# Fitting a minibinder to an aldo/keto reductase

How does a small protein satisfy a surface that asks for several kinds of chemistry at once? This site on an aldo/keto reductase from Bacteroidota mixes strands that offer backbone hydrogen bonds, greasy patches, charged side chains and long loops. Our 66-residue minibinder meets it with three strands and two helices. The structures here are computer models, and every verdict on binding is a prediction drawn from the modelled interface, not a measurement.

The target, possibly one domain of the enzyme: MNYRVFGKTGFKASEVSLGTWQLGSKWGDPFDEQVAMNTLQAAYEQGVNLIDTADIYQDGMSEHTVGKFLKGKKDKVFVVTKCGRKLNPHVSAGYNEENIVKFVDASLKNMDVDSLDLVLLHCPPTEVYRNPEIFYVLDKLKRQGKICHYGVSVEKVDEALEALNYDISAIEVIFNMFRLKPAEELFPKASKQNVGIIVRVPLASGLLTGKILRRNNIWKS

The starting binder: MLALSAILDFDDGGIELANEDEVLKVFAKVFRAYNPDEDEEIVDEEVKEFKREVRRDQRRLRRILS

The two are predicted to dock like this:
Amino acid sequence: MNYRVFGKTGFKASEVSLGTWQLGSKWGDPFDEQVAMNTLQAAYEQGVNLIDTADIYQDGMSEHTVGKFLKGKKDKVFVVTKCGRKLNPHVSAGYNEENIVKFVDASLKNMDVDSLDLVLLHCPPTEVYRNPEIFYVLDKLKRQGKICHYGVSVEKVDEALEALNYDISAIEVIFNMFRLKPAEELFPKASKQNVGIIVRVPLASGLLTGKILRRNNIWKS
Amino acid sequence: MLALSAILDFDDGGIELANEDEVLKVFAKVFRAYNPDEDEEIVDEEVKEFKREVRRDQRRLRRILS
């Protein structure tokens, strides 16, 4: 396994990370904690030391299981979690200090840790990236020691560019965003600020779940 | 969806992708652990198909990032 310095976090991250959206269950199945734990362990044994989760994944059970998995590990595992998608409705007005603090405190409790390594705003409405007050709240949480780093998960290149106006440590992007020339402006700017980039490559996403999707004939078209 | 992610390193030489062999090793182990009740032959066939898709996606990424 090759390791890279993850931007200004300074963490020597494995070049491969594990996403945990369906950790412990396929779509429609009950959550199986033992499968979740075994999946995390298999990645860890291959040298993966960065786990990518969120507060909404498996109704909090992915994040909880990651927290349980971390106990007693010899080597540090860096955990990326996300917040904001628990809002109902999911609108920009719900992004305020009270709610962000509530979500971070819930993740701290759910993972049974004193500090979150990295918290991403989880694909919020575009207006949130233009709201400096949300980033001031994240700075406050960082100064309080509740989070070590913060950043954004984005659906658009322009959202990532807006976020670079703040002291973010990381940006998570989906591979398909690269069709819109994100490399010409985003990546040089992020590199200049030493901001870490996580690329979610939906490698064989249909094949990873293809057994269920093939049963429904979704992939025949 | 169970996903693998790549950490990009940005230096003066551009962007470095994850090593293909490391991606495939992680996937094979993780995919078996995620599907403990699946027939081993079925799991092995899914891993072979994933290898073909990783090679395809790595070529696309290199073109986009170059």

Every swap is made in the binder, and the contact partners named belong to the target.

## 1. What do I7L and D9F do to the strands?

I7, on the first strand, rests against target F6 and L50, while D9, on the second, touches R4. With both swapped, predicted affinity is about the same. L7 adds I198 but loses a backbone hydrogen bond to R4, and F9 spreads over R4, V5, F6 and E15. Gains and losses may cancel, and we keep the starting design.

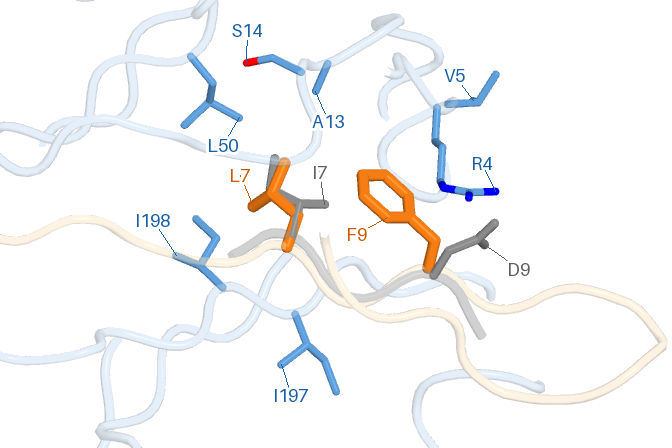
I7L and D9F near target R4, V5, L50 and I198, with old side chains gray, new ones orange and target residues blue. Each close-up shows one of several predicted models, with close polar atoms joined by dashes; a bond that most other predictions lack is treated as absent in the text.

## 2. How do S5L and L17I fare?

S5 pairs its first-strand backbone with target S17, and loop residue L17 makes a backbone hydrogen bond to R4. The modelled interaction hardly changes. L5 reaches L18, D52, I198 and R200, while I17 merely grazes E15. Leucine fills space but cannot hydrogen-bond with the charged groups there, which may limit its value. Neither swap stays.

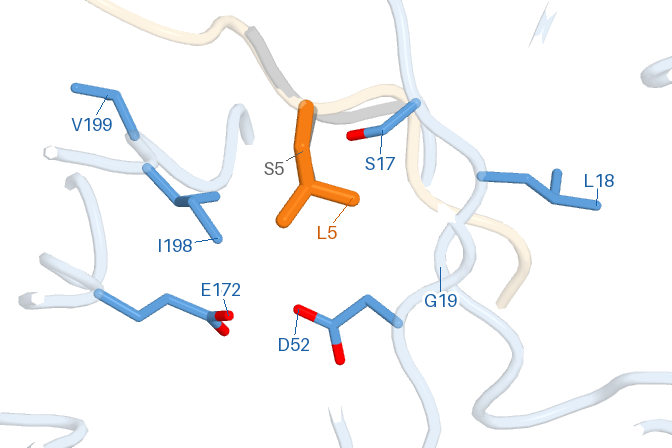
S5L beside target S17, L18, D52 and I198.

## 3. What happens with S5R and A6L?

S5 and its neighbour A6 hold target S17 and V199 through the backbone. This variant is a better predicted binder and becomes the best design so far. The binder settles into a new position, with both backbone pairings intact. R5 lies along I198 and R200 and forms a salt bridge with D52, despite the like-charged K82 nearby, and L6 reaches L207. Charge pairing and hydrophobic contact could both contribute.

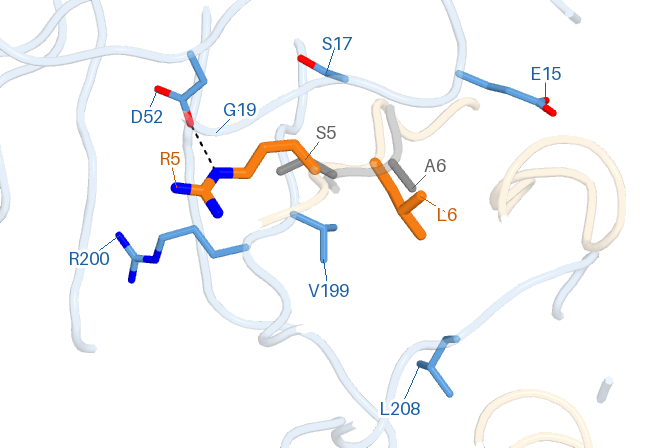
S5R and A6L among target S17, D52, V199 and R200.

## 4. How does the second helix respond to F50A and L61V?

F50 lies against target L203 and A204, and L61 sits among L180, L208 and I212. Shrinking both is expected to reduce affinity. The binder moves, leaving A50 by L207 and V61 by F175. The smaller side chains probably cover less hydrophobic surface, and both are dropped.

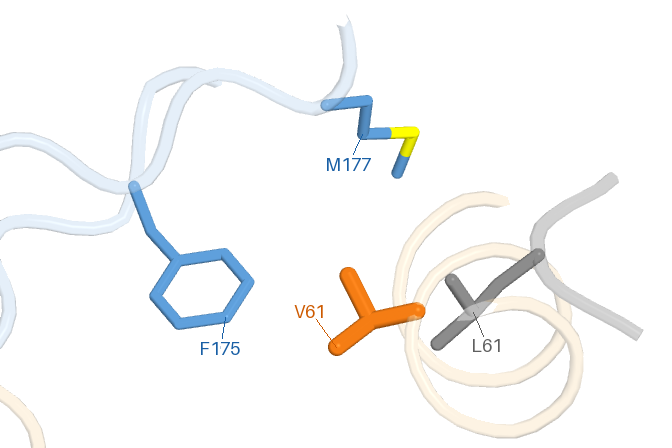
L61V near target F175 and M177, with the old binder laid onto the new pose.

## 5. What comes of R60K and L65F?

On the same helix, R60 touches target M177, and L65 meets the tail residues W219, K220 and S221. The prediction is essentially level. K60 keeps the positive charge and the M177 contact, while F65 turns to L180, perhaps trading one hydrophobic partner for another. The best design so far stands.

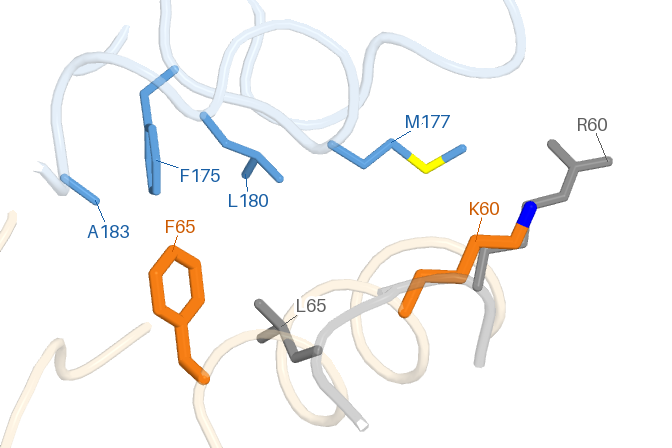
L65F and R60K near target M177 and L180, with the old binder laid onto the new pose.

## 6. What about two glutamates, A3E and D11E?

A3 pairs its first-strand backbone with target G19, and D11, on the second strand, only brushes K211. Predicted affinity is higher, and both swaps join the best design so far. E3 keeps the pairing and now lies against G19 and W21, while E11 finds no lasting partner. Binder R5 also no longer sits close to target K82. Added contact or eased repulsion could explain the gain, but neither swap is tested alone.

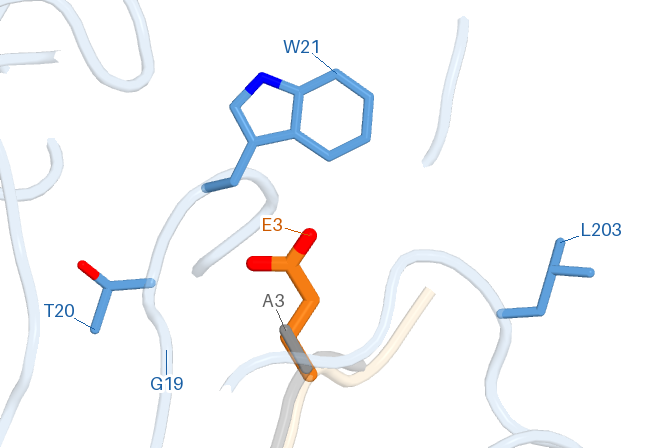
A3E beside target G19, T20 and W21.

## 7. Where do I7L and E46M lead?

I7 now nestles among target R4, F6, A13, E15, S17, L50 and I198, whereas E46, on the second helix, has no regular partner. The result is a predicted loss. L7 gives up S17, L50 and I198, and M46 stays unengaged. Isoleucine's branching may suit this pocket better in the current pose, although I7L was tolerated alongside D9F in the starting design. We keep I7 and E46.

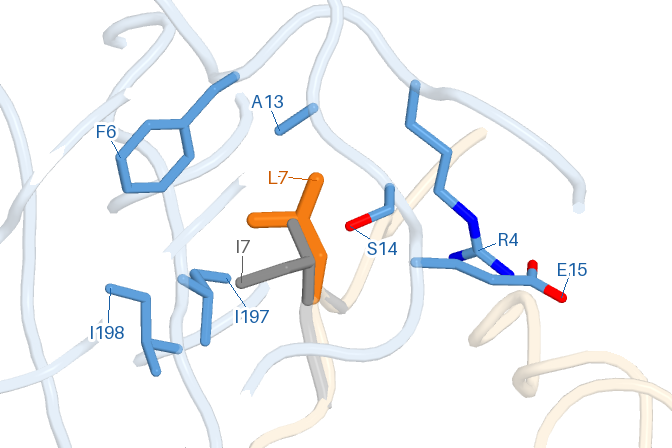
I7L among target F6, A13, E15 and I198.

## 8. How does the first helix take V26P and K29E?

V26 contacts target V16 and V48, and K29 leans on Q46. The modelled interaction gets much weaker. The binder is displaced, with P26 beside target M1 and Q46, and E29 still at Q46. Proline lacks the amide hydrogen that a helix needs, making it a plausible cause, though the charge reversal may also matter. Both are discarded.

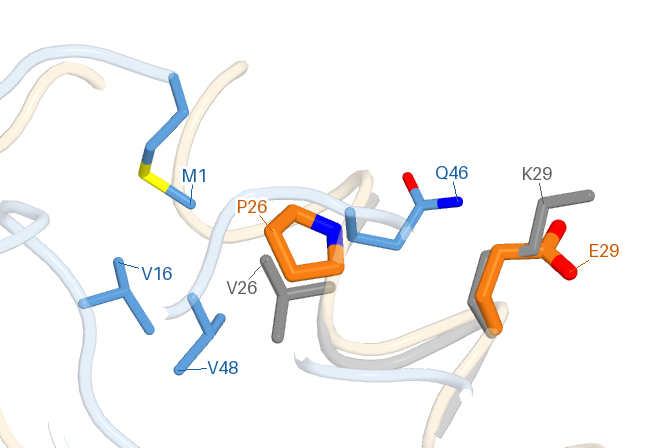
V26P and K29E near target M1, V16, Q46 and V48.

## 9. What is the effect of E16I and L65Q?

E16, on the third strand, forms a salt bridge with target K211, and L65 touches I212 and the tail from W219 to S221. This variant is a poorer predicted binder and is set aside. I16 only skims R4, and Q65 loses its hold on the target. Removing a charge pair and a hydrophobic contact together probably accounts for the decline.

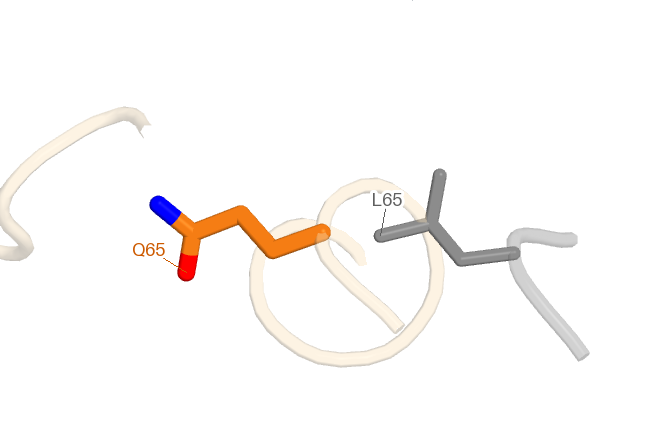
L65Q, with the old binder laid onto the new pose and no target residue near enough to draw.

## 10. What follows from L6K and K29L?

L6 pairs with the backbone of target V199 and touches L207, while K29 rests on Q46. Predicted affinity is far lower, and the model cannot place the binder with any confidence. There are therefore no reliable new contacts to read. Putting a charge in the greasy surroundings of position 6 is a reasonable suspect, but unproven. Neither swap is kept.

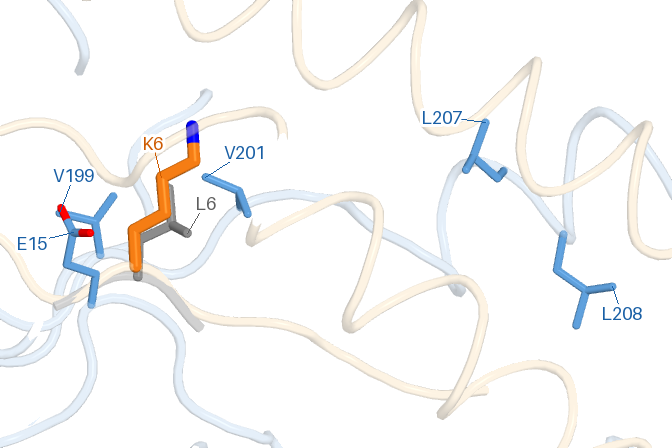
L6K near target V199, V201, L207 and L208.

## 11. What do E20N and Q58S change?

E20, on the first helix, lightly touches target T209, and Q58, on the second, hydrogen-bonds to that residue's backbone. The pair brings a large predicted loss and is dropped. Neither new side chain holds a contact, and as the binder moves, I15 loses its backbone pairing with target I212. Serine may be too short to secure this loop as glutamine does.

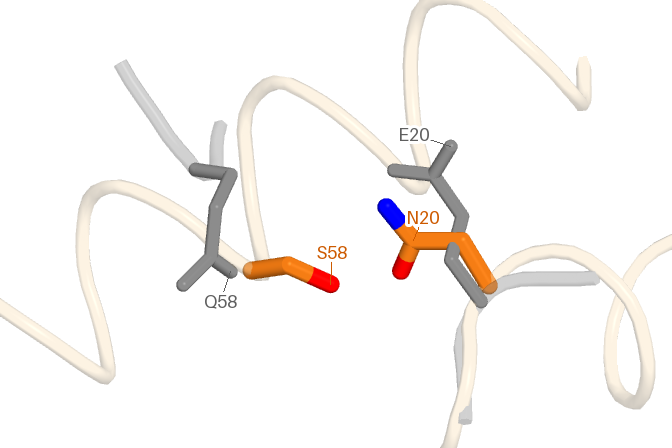
Q58S and E20N, with the old binder laid onto the new pose and no target residue near enough to draw.

## 12. How do R5H and E22T compare?

R5 makes the salt bridge with target D52, and E22, on the first helix, touches target M1. Expected affinity is roughly unchanged, so the best design so far remains. H5 covers the same neighbours and hydrogen-bonds to D52, and T22 still meets M1. A polar partner for D52 may be enough, even without a salt bridge.

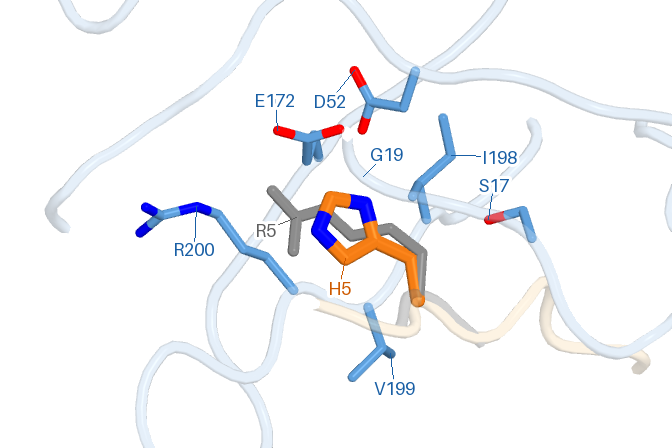
R5H among target S17, D52, I198 and R200.

## 13. What do we get from E3F and L17I?

E3 lies against target G19 and W21. L17 now touches F175, L208, T209, G210 and I212, and pairs with the G210 backbone. The modelled interaction gets weaker, and the swaps are not retained. In a changed pose, F3 still touches W21, but I17 keeps only its hydrogen bond to R4. L17I may cost more than in variant 2 because there are now loop contacts to lose, though F3 could also be responsible.

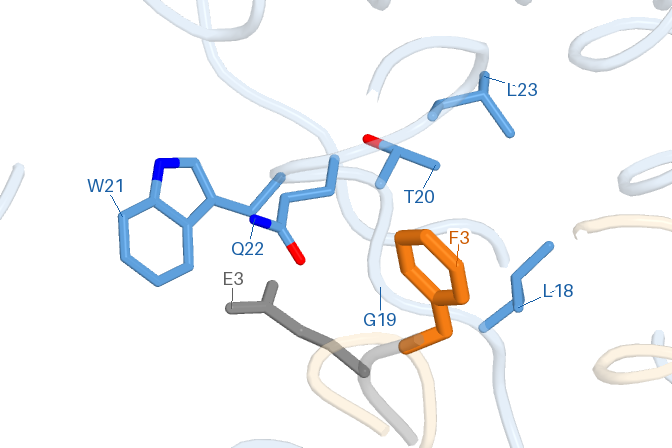
E3F beside target G19, W21 and Q22.

## 14. How do K25L and D57K play out?

K25, on the first helix, just reaches target Q46. D57, on the second, touches M177 and S205 and hydrogen-bonds to the G206 backbone. These swaps are expected to reduce affinity sharply, and both are discarded. L25 remains peripheral, while the binder repositions and K57 lands by F175, V201 and W219. Lysine cannot accept a hydrogen bond as aspartate does, which may release the loop.

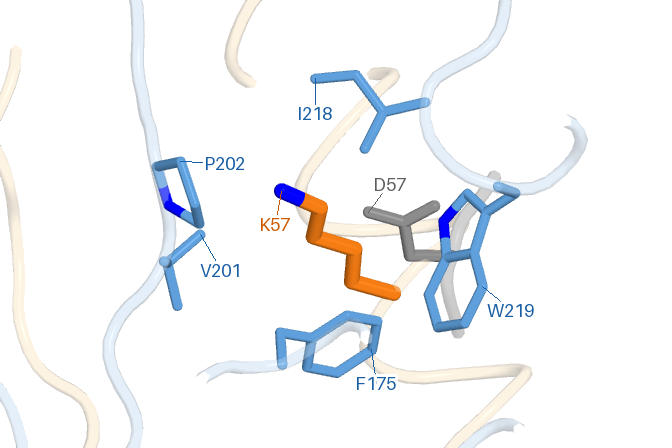
D57K near target F175, V201 and W219, with the old binder laid onto the new pose.

## 15. What does I7L do alongside G14R?

I7 occupies its pocket by target L50 and I198, and G14, on the third strand, sits loosely by I212, L213, R214 and W219. Predicted affinity is lower, so neither swap is adopted. L7 again misses L50 and I198, binder R14 makes no consistent contact, and neighbouring I15 loses its pairing with target I212. The repeat supports a preference for isoleucine in this pose, though replacing flexible glycine could also disturb the strand.

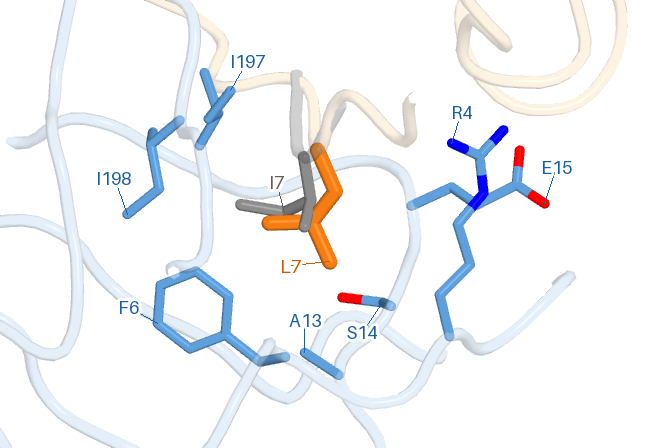
I7L among target R4, F6, A13 and I198.

## 16. What results from L8M and D57E?

L8, just past the first strand, touches target F187, I197 and V199, while D57 bonds to the G206 backbone. The variant is a much poorer predicted binder and goes no further. The binder slides, M8 exchanges F187 and its side-chain contact with I197 for F178, and E57 touches only F175. The G206 bond disappears even with the charge preserved, suggesting that length matters at position 57, although M8 may share the blame.

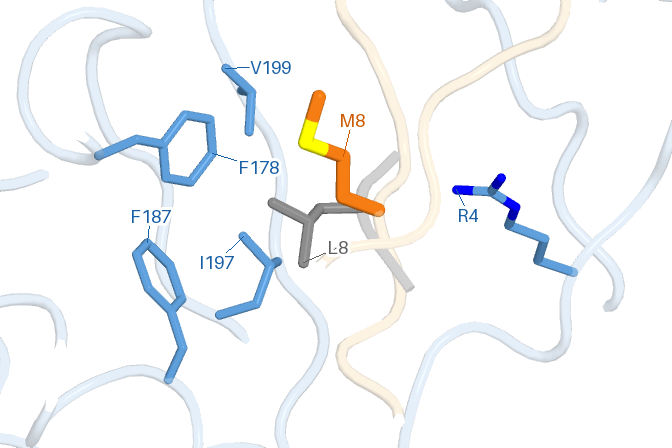
L8M among target F178, F187, I197 and V199.

## 17. How does the site receive L4I and L65Y?

L4, on the first strand, touches target V16 and L207, and L65 meets I212 and the tail. The outcome is a predicted loss, and both leucines stay. I4 makes only glancing contacts, while Y65 touches L180 and W219. Since phenylalanine at 65 was tolerated earlier, ring size alone seems an unlikely explanation; looser contact at position 4 or tyrosine's hydroxyl may matter more.

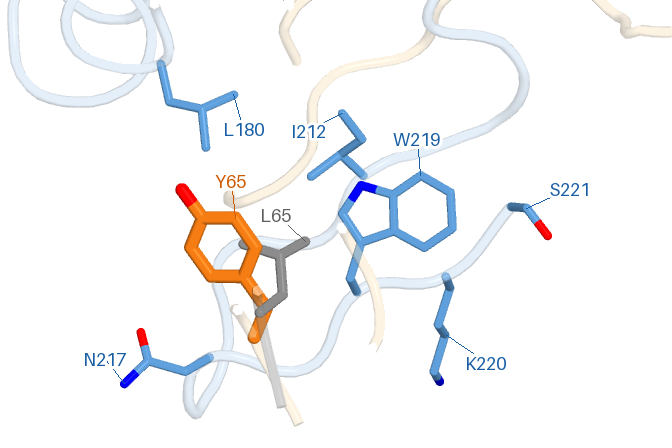
L65Y near target L180, I212 and W219.

## 18. What do L4M and R60K bring?

L4 spans target V16 and L207, and R60 lies along M177 and F178. Predicted affinity falls steeply, and the variant is dropped. With the binder repositioned, M4 loses L207 despite gaining a backbone pairing with V201, and K60 ends up near the positive R179. R60K was tolerated in variant 5, which points toward M4 without isolating it.

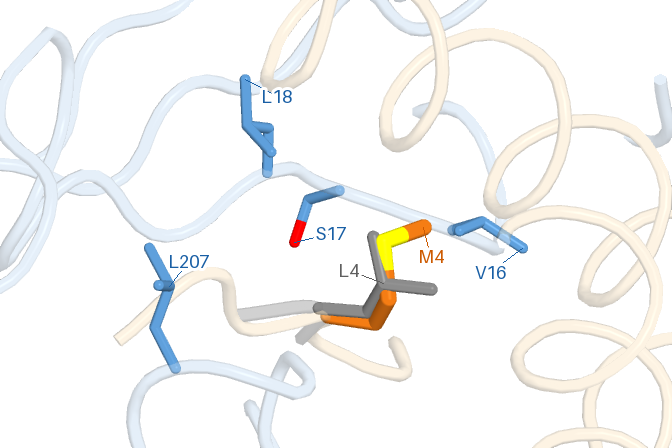
L4M beside target V16, S17, L18 and L207.

## What this target wants

The best design overall is variant 6, carrying A3E, S5R, A6L and D11E. It is a far better predicted binder than the start, with a confidently modelled interface.

Its sequence: MLELRLILDFEDGGIELANEDEVLKVFAKVFRAYNPDEDEEIVDEEVKEFKREVRRDQRRLRRILS

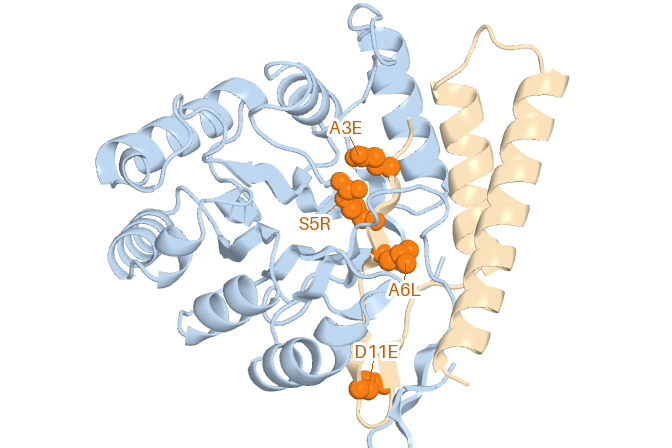
The whole final complex, with the target pale blue, the binder pale orange and side chains that differ from the start as orange spheres.

The predictions favor a first strand that pairs with the target's backbone at G19, S17, V199 and E15. Along it, they favor glutamate at binder position 3, leucines at 4 and 6 against target L207, and isoleucine at 7 reaching L50 and I198, followed by leucine at 8. Position 5 suits a polar partner for target D52, either arginine or histidine.

Elsewhere, the favored design holds the target's long loop. Binder I15 and L17 pair with its backbone, E16 meets target K211, and D57 and Q58 hydrogen-bond to G206 and T209. Hydrophobic side chains at binder positions 26, 50, 61 and 65 cover the surrounding patches.

The predictions argue against lysine at 6, proline at 26, longer side chains at 57, a short one at 58, and shrinking 50 and 61 together. Even mild exchanges at 4, 7 and 8 deserve caution. Because every variant carries two swaps, these preferences are inferences, best supported where a pattern repeats.